# Reshaping a nanobody against ribosomal protein bL28

A tryptophan, the only one in large ribosomal subunit protein bL28, lies on a strand at the site considered here, along with a cysteine-bearing loop and a short helix. The binder is a nanobody (VHH), numbered sequentially along its chain rather than by an antibody scheme. All structures and binding effects are computed from models, not measured.

Target sequence: MSRKCEFCGKEPHVGNNVSHANNKTKRLWYPNLQTVRHMDKSGAVRRVKACTRCIRTGLVVKPA

Starting nanobody: QVQLQESGGGLVQAGGSLRLSCAASGRTDDIFMMGWYRQAPGKERELVATIASYGPTNYADSVRGRFTIARDNAKNTVYLQMNSLNPEDTAVYYCNAVSYDRDTGRDYDYWGQGTQVTVSS

Predicted starting complex, target first:
């Protein structure tokens, strides 16, 4: 399953980790993605994965 | 880490057109969104247009149909084509870029210094 924003392409990356009880914990960071309903320019509605920034900036058009 | 340079502002008559440019430099690989905001005297900064890296755009209602945001094929420069300008479009226009920090998973905003657009009647 893709864990990628369908508008901007944010996807998981290996990054610096927060310390945990097990310091060998995985360092993969996942974007904050939401599955939301999006209405395209033709009026068709589908479920999309979008990051919170793309949602807040109005790139996701919610159906009425 | 990301520097933004705006250009293209100036004085224009009502009904005229301007094209703003914004070039990004520095650590541009993680920029996933660019856009234009504006601030008129005595008003809050407002979104004008935004474009995400896969191409989707959004516009403020006040500029929809008149302004067009576009991204250069090189992907480090965005443009704002402003048509049918009126005095209410007078403002300082700021370029914005948003990057995704690969180490923390957080968004970071970068801003240009602003370019003045003045529309005379």
């Amino acid at each position: 399953m893709s864990r990628k924003c369908e508008f901007c392409g944010k996807e998981p990356h290996v990054g610096n980790n927060v310390s945990h009880a097990n310091n060998k914990t995985k360092r993969l960071w996942y974007p904050n993605l939401q599955t939301v309903r999006h209405m395209d320019k033709s009026g068709a509605v589908r479920r999309v994965k979008a990051c919170t920034r793309c949602i807040r900036t109005g790139l996701v058009v919610k159906p009425a | 880490q990301v520097q933004l340079q705006e250009s293209g502002g100036g004085l224009v008559q009502a009904g005229g057109s301007l094209r703003l440019s914004c070039a990004a430099s520095g650590r541009t690989d993680d920029i996933f969104m660019m856009g234009w905001y504006r601030q008129a005297p005595g008003k809050e900064r407002e979104l004008v247009a935004t474009i995400a890296s896969y191409g989707p755009t959004n516009y403020a209602d006040s500029v929809r149909g008149r302004f067009t945001i576009a991204r250069d094929n090189a992907k480090n420069t965005v443009y704002l084509q402003m048509n049918s300008l009126n005095p209410e479009d007078t403002a300082v226009y700021y370029c914005n870029a948003v990057s995704y920090d690969r180490d923390t998973g957080r968004d970071y905003d970068y801003w240009g210094q602003g370019t003045q657009v003045t529309v005379s009647s």

Each mutant carries replacements in the nanobody and is compared with the template, the best design so far.

## 1. M33S+N58F+Y100K

M33 rests on the target helix at R53, C54 and T57, N58 hydrogen-bonds to the target's T57 backbone, and Y100 touches target K10 and H13. Predicted binding drops sharply. No reliable pose emerges, although lost helix packing and a new positive charge near target K10 are plausible causes.

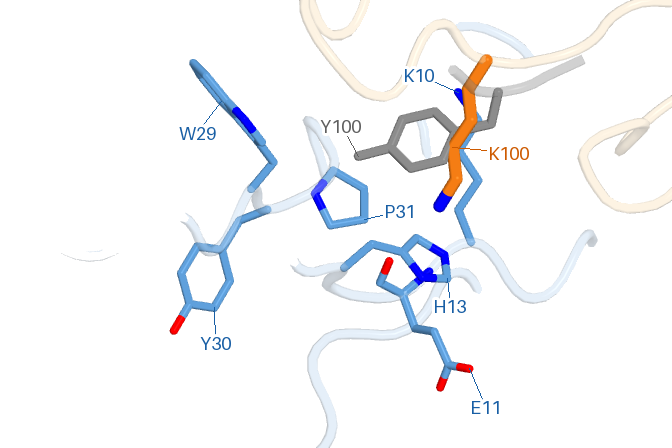
Y100K laid onto the template's pose near target K10, H13 and W29, with the old side chain gray, the new one orange and target residues blue. Throughout, dashed lines are the polar contacts of just the one model drawn; the description keeps to bonds found in a majority of the models.

## 2. A52T+V98E+R102H

A52, V98 and R102 contact target C8, R53 and H13, respectively. With these replacements, the modelled hold loosens greatly. The mutant has no dependable pose. Glutamate might complement target R53, but it could also crowd the binder's D107 and D109, which already pair with that arginine.

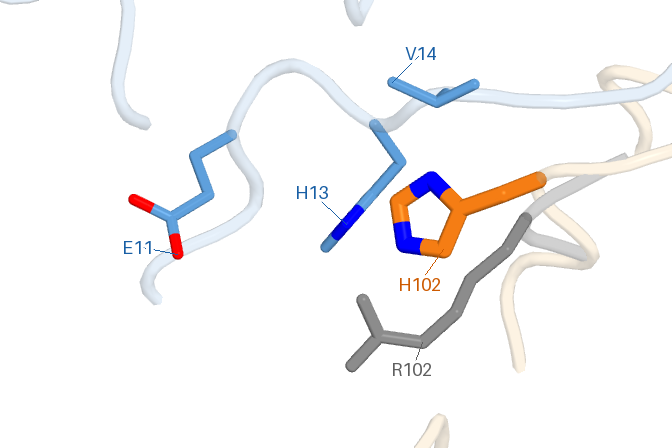
R102H laid onto the template's pose near target E11, H13 and V14.

## 3. A52T+T57F+R102Y

A52 touches target C8, binder T57 grazes target L59, and R102 lies against target H13. The replacements render the binder more potent in prediction, and this mutant becomes the template.

T52 adds a hydrogen bond to the target's F7 backbone, while Y102 keeps the H13 contact and bonds through its backbone to target W29. F57 remains peripheral. These gains, perhaps with less positive charge facing a basic target, apparently outweigh the loss of two CDR2 hydrogen bonds and Y100's contact with target H13.

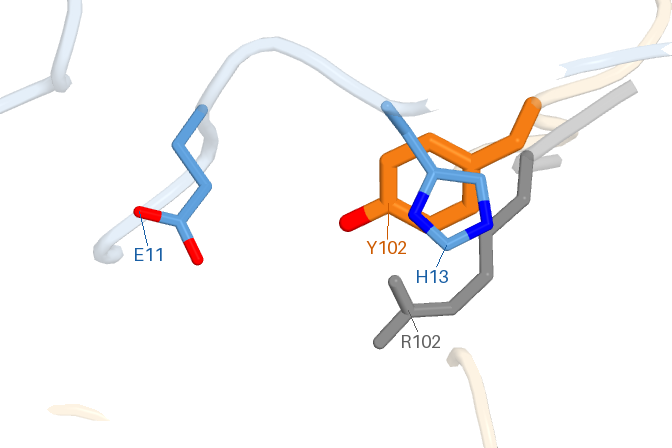
R102Y beside target E11 and H13.

## 4. M33L+T52I+Y102I+D107Y

M33 meets the target helix, T52 bonds to target F7, Y102 contacts target H13 and W29, and D107 forms salt bridges with target K10 and R53. The predicted interface is likely much worse than the template's. No pose is trustworthy, possibly because isoleucine lacks T52's hydroxyl and tyrosine lacks D107's charge.

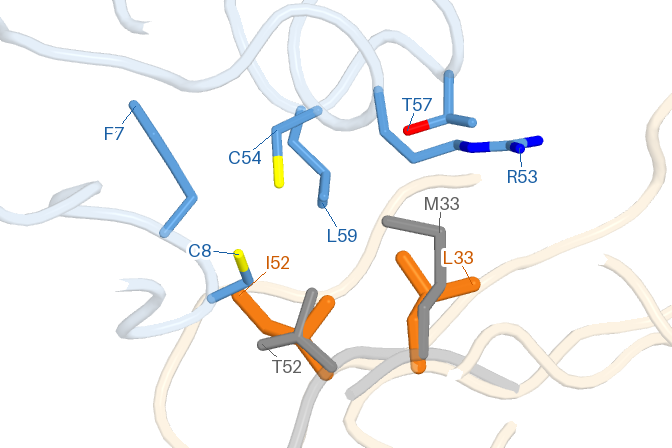
M33L+T52I laid onto the template's pose near target F7, C8, R53 and C54.

## 5. F57Y+N58D+Y102F

F57 brushes target K41 and L59, N58 bonds to the target's T57 backbone, and Y102 lies on target H13. Predicted affinity is greatly diminished. The model cannot place this mutant with confidence. Aspartate cannot donate a hydrogen bond as asparagine does, which may matter, but the cause is unresolved.

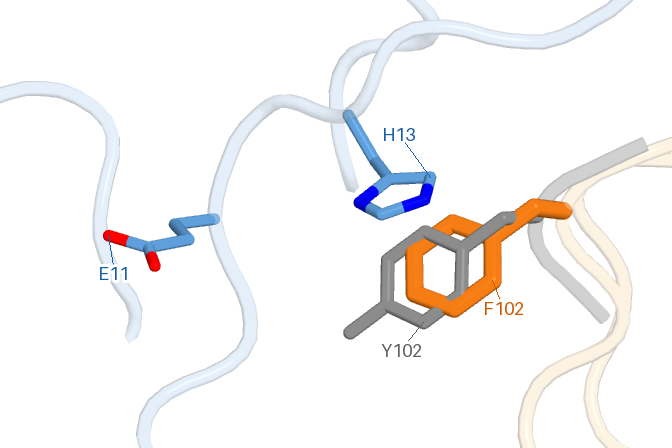
Y102F laid onto the template's pose near target E11 and H13.

## 6. Y100I+T104V+Y108I

Y100 touches target K10, whereas T104 and Y108 make no lasting contact. Binding rises in the model, and all three replacements enter the template.

I100 now packs on target W29, as does Y102, although M33 loses target T57. V104 and I108 still lack stable contacts. Hydrophobic packing around the broad indole ring is a likely source of the gain.

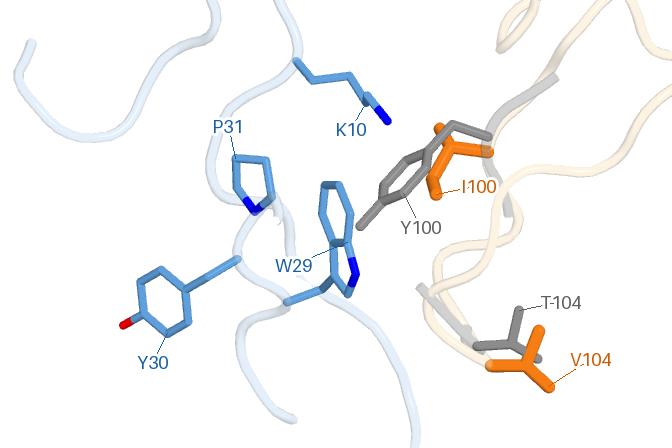
Y100I+T104V with target K10, W29, Y30 and P31.

## 7. T52N+Y54W+P56Q

T52 and P56 contact target F7, while Y54 spans target K4 and E6 through G9, hydrogen-bonding to K4. The predicted grip weakens markedly.

N52 preserves the bond to target F7, but W54 touches only target G9, and Q56 hardly engages. Small gains elsewhere do not compensate. The larger ring probably fits this loop less well than tyrosine.

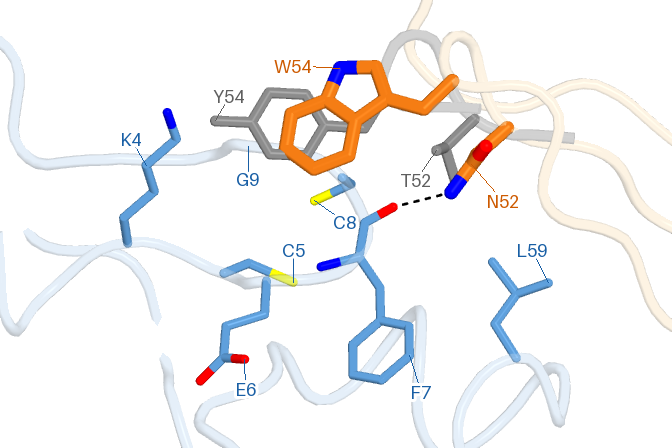
Y54W+T52N against the target segment from K4 to G9, and L59.

## 8. Y102R+D107A+D109S

Y102 packs on target H13 and W29, D107 pairs with target K10 and R53, and D109 also pairs with R53. This combination makes the binder far less potent in the model. No credible pose remains. Removing two carboxylates while adding an arginine presumably undermines the charge match with this basic patch.

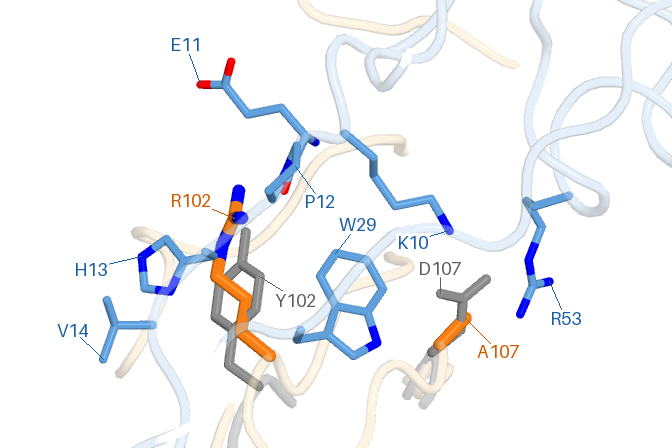
Y102R+D107A laid onto the template's pose near target K10, H13, W29 and R53.

## 9. G55L+P56G+N58K+G105P

G55 has no stable contact, P56 touches target F7, N58 bonds to the target's T57 backbone, and G105 makes a backbone bond to target W29. The modelled interface is likely better, and this mutant is the new template.

L55 and G56 both form backbone hydrogen bonds with target F7, K58 lies along target G58 and L59, and P105 packs on target W29. Y54 loses its bond to target K4, and M33 its contact with target C54. Removing proline 56 frees a backbone NH and may let CDR2 settle closer, though no replacement is tested alone.

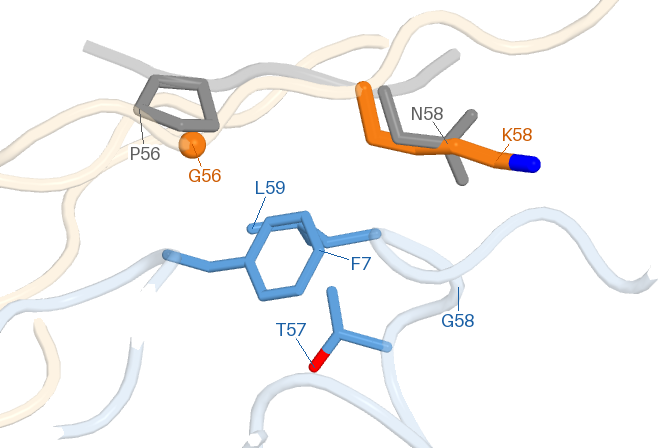
N58K+P56G beside target F7, T57, G58 and L59.

## 10. S53T+Y102M+D109N

S53 skims target C8, Y102 contacts target H13 and W29, and D109 pairs with target R53. Computed affinity falls far below the template's.

T53 changes little, but neutral N109 loses the salt bridge. M102 keeps only target H13, and I100 shifts from target W29 to K10. Charge pairing and tryptophan packing probably both contribute to the decline.

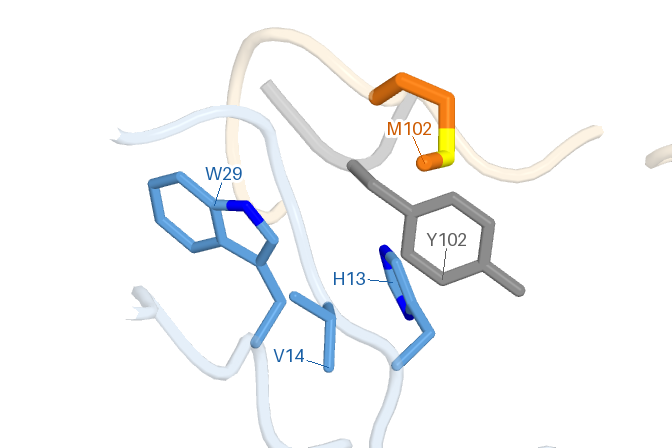
Y102M near target H13, V14 and W29.

## 11. F32E+T50V+D103Y

F32 packs on target C8, K10 and R53, T50 grazes target T57 and L59, and D103 bonds to the target's N16 backbone. Binding drops, according to the model.

E32 gains a salt bridge to target K10 but gives up the other contacts. Y103 trades its hydrogen bond for packing on target G15 and N16, and V50 stays marginal. The new ion pair seemingly cannot repay these losses.

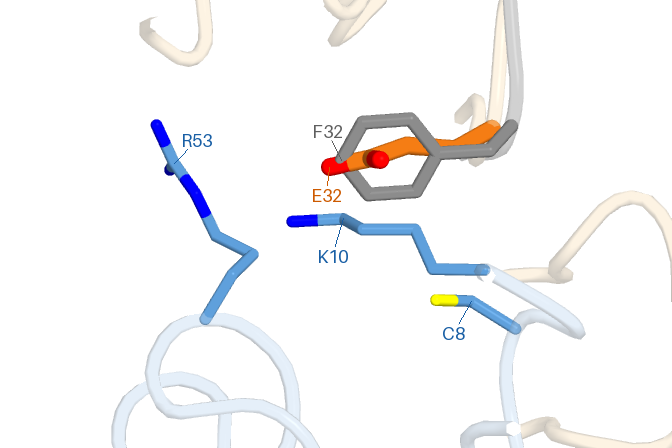
F32E with target C8, K10 and R53.

## 12. F32Y+G56S+Y102F

F32 sits against target C8, K10 and R53, G56 pairs backbone to backbone with target F7, and Y102 touches target H13 and W29. The hold is expected to loosen.

Both aromatic replacements keep their packing, and Y32 adds a hydrogen bond to target K10. S56 still bonds to target F7, but neither it nor L55 does so backbone to backbone. That shift may be costly, although with other hydrogen bonds appearing, the contacts give no clear explanation.

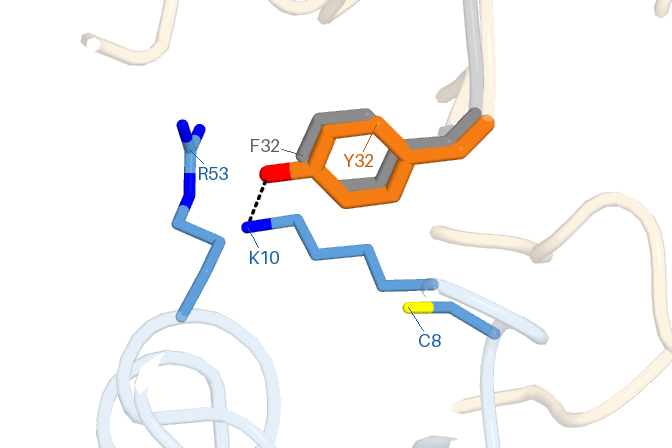
F32Y with target C8, K10 and R53.

## 13. K58Y+I100D+Y102G

K58 lies on target G58 and L59, I100 on target W29, and Y102 on target H13 and W29. These replacements leave the binder much less potent in prediction.

Y58 keeps the same neighbors, but D100 touches target K10 without a salt bridge, and G102 scarcely reaches target H13. Stripping two side chains from the tryptophan is the likeliest reason.

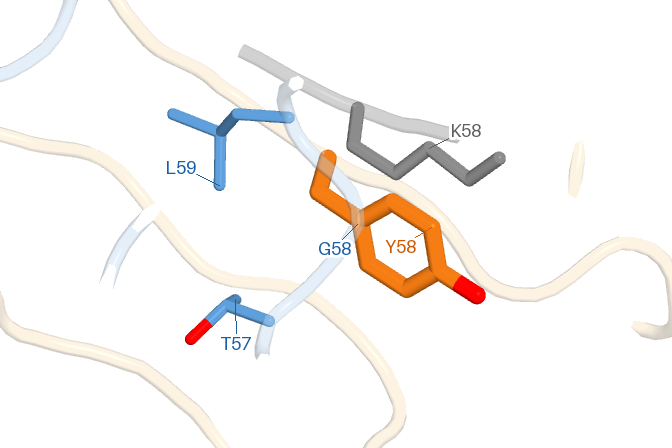
K58Y beside target T57, G58 and L59.

## 14. S53Q+Y54D+F57Y

S53 and F57 lightly touch target C8 and L59, respectively, while Y54 covers target K4 and E6 through G9. The predicted interface is likely worse than the template's.

Q53 bonds to the target's C8 backbone, D54 forms a salt bridge with target K4, and Y57 remains peripheral. Most of the ring's packing disappears, however, along with the backbone bonds from L55 and G56 to target F7. Broad coverage appears more valuable here than an ion pair.

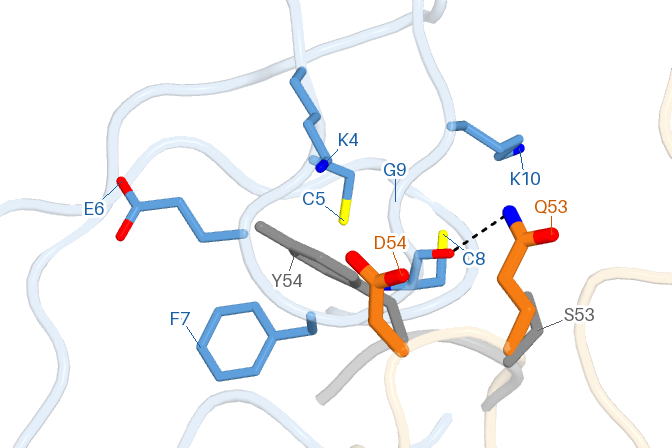
Y54D+S53Q against the target segment from K4 to K10.

## 15. F32L+Y54N+L55F+Y102F

F32 touches target C8, K10 and R53, Y54 and L55 engage the target loop around F7, and Y102 contacts target H13 and W29. Predicted affinity is sharply reduced.

L32 no longer reaches target R53. N54 bonds to the target's E6 backbone but packs only on F7, and F55 and G56 lose their backbone bonds. F102 gains target G15 and N16, while both it and I100 leave W29. The combined loss of loop and tryptophan contacts probably outweighs the additions.

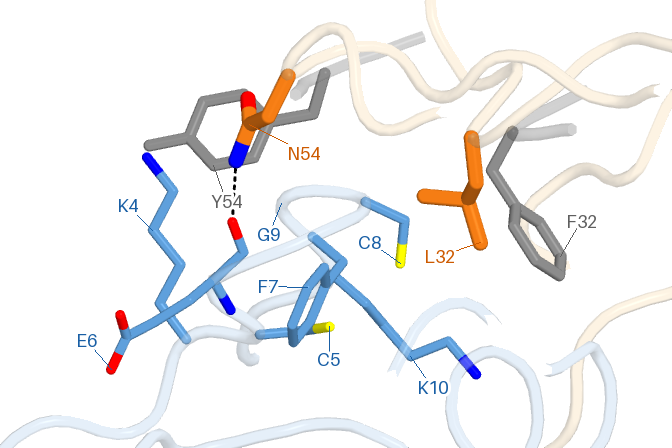
Y54N+F32L against the target segment from K4 to K10.

## 16. T52M+L55G+D103T+D107W

T52 and L55 bond to the target's F7 backbone, D103 bonds to that of N16, and D107 pairs with target K10 and R53. Modelled binding drops steeply. No convincing pose is found. Bulky residues replacing the hydroxyl at 52 and the carboxylate at 107 may disrupt two polar anchors at once.

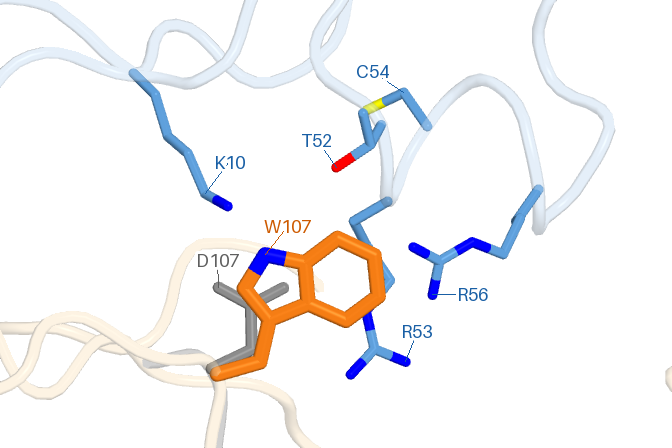
D107W laid onto the template's pose near target K10, R53 and C54.

## What the predictions favor

The best design is mutant 9, which accumulates A52T+T57F+R102Y, Y100I+T104V+Y108I and G55L+P56G+N58K+G105P. Its interface is confidently modelled, and its predicted binding far exceeds that of the starting nanobody.

Final nanobody: QVQLQESGGGLVQAGGSLRLSCAASGRTDDIFMMGWYRQAPGKERELVATITSYLGFKYADSVRGRFTIARDNAKNTVYLQMNSLNPEDTAVYYCNAVSIDYDVPRDIDYWGQGTQVTVSS

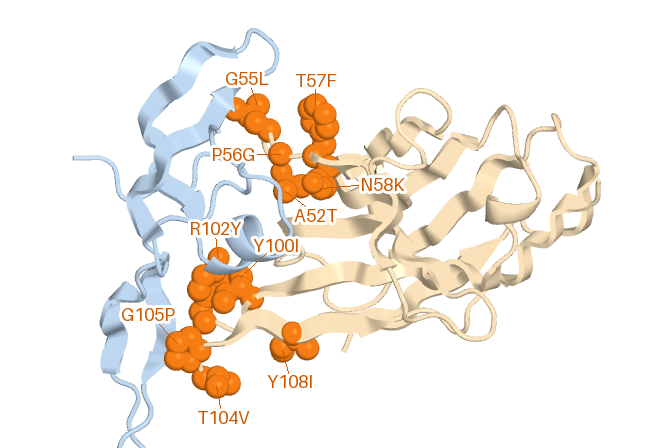
The final complex, with the target pale blue, the binder pale orange and side chains that differ from the start as orange spheres.

Because replacements always come in groups, preferences at single positions are inferences. Against the target loop around F7, the predictions favor a small hydrogen-bonding side chain at binder position 52, tyrosine at 54, and the backbone pairing made by L55 and G56. K58 packs on nearby target G58 and L59.

At target K10 and R53, they favor carboxylates at binder positions 107 and 109, with packing from F32 and, on R53, from M33 and V98. At target W29, they favor the nonpolar surfaces of I100, Y102 and P105, with Y102 also covering target H13 and D103 bonding to the target's N16 backbone.

The changes to avoid are removing either carboxylate, uncovering the tryptophan, disturbing the CDR2 backbone, and trading broad aromatic packing for an isolated salt bridge.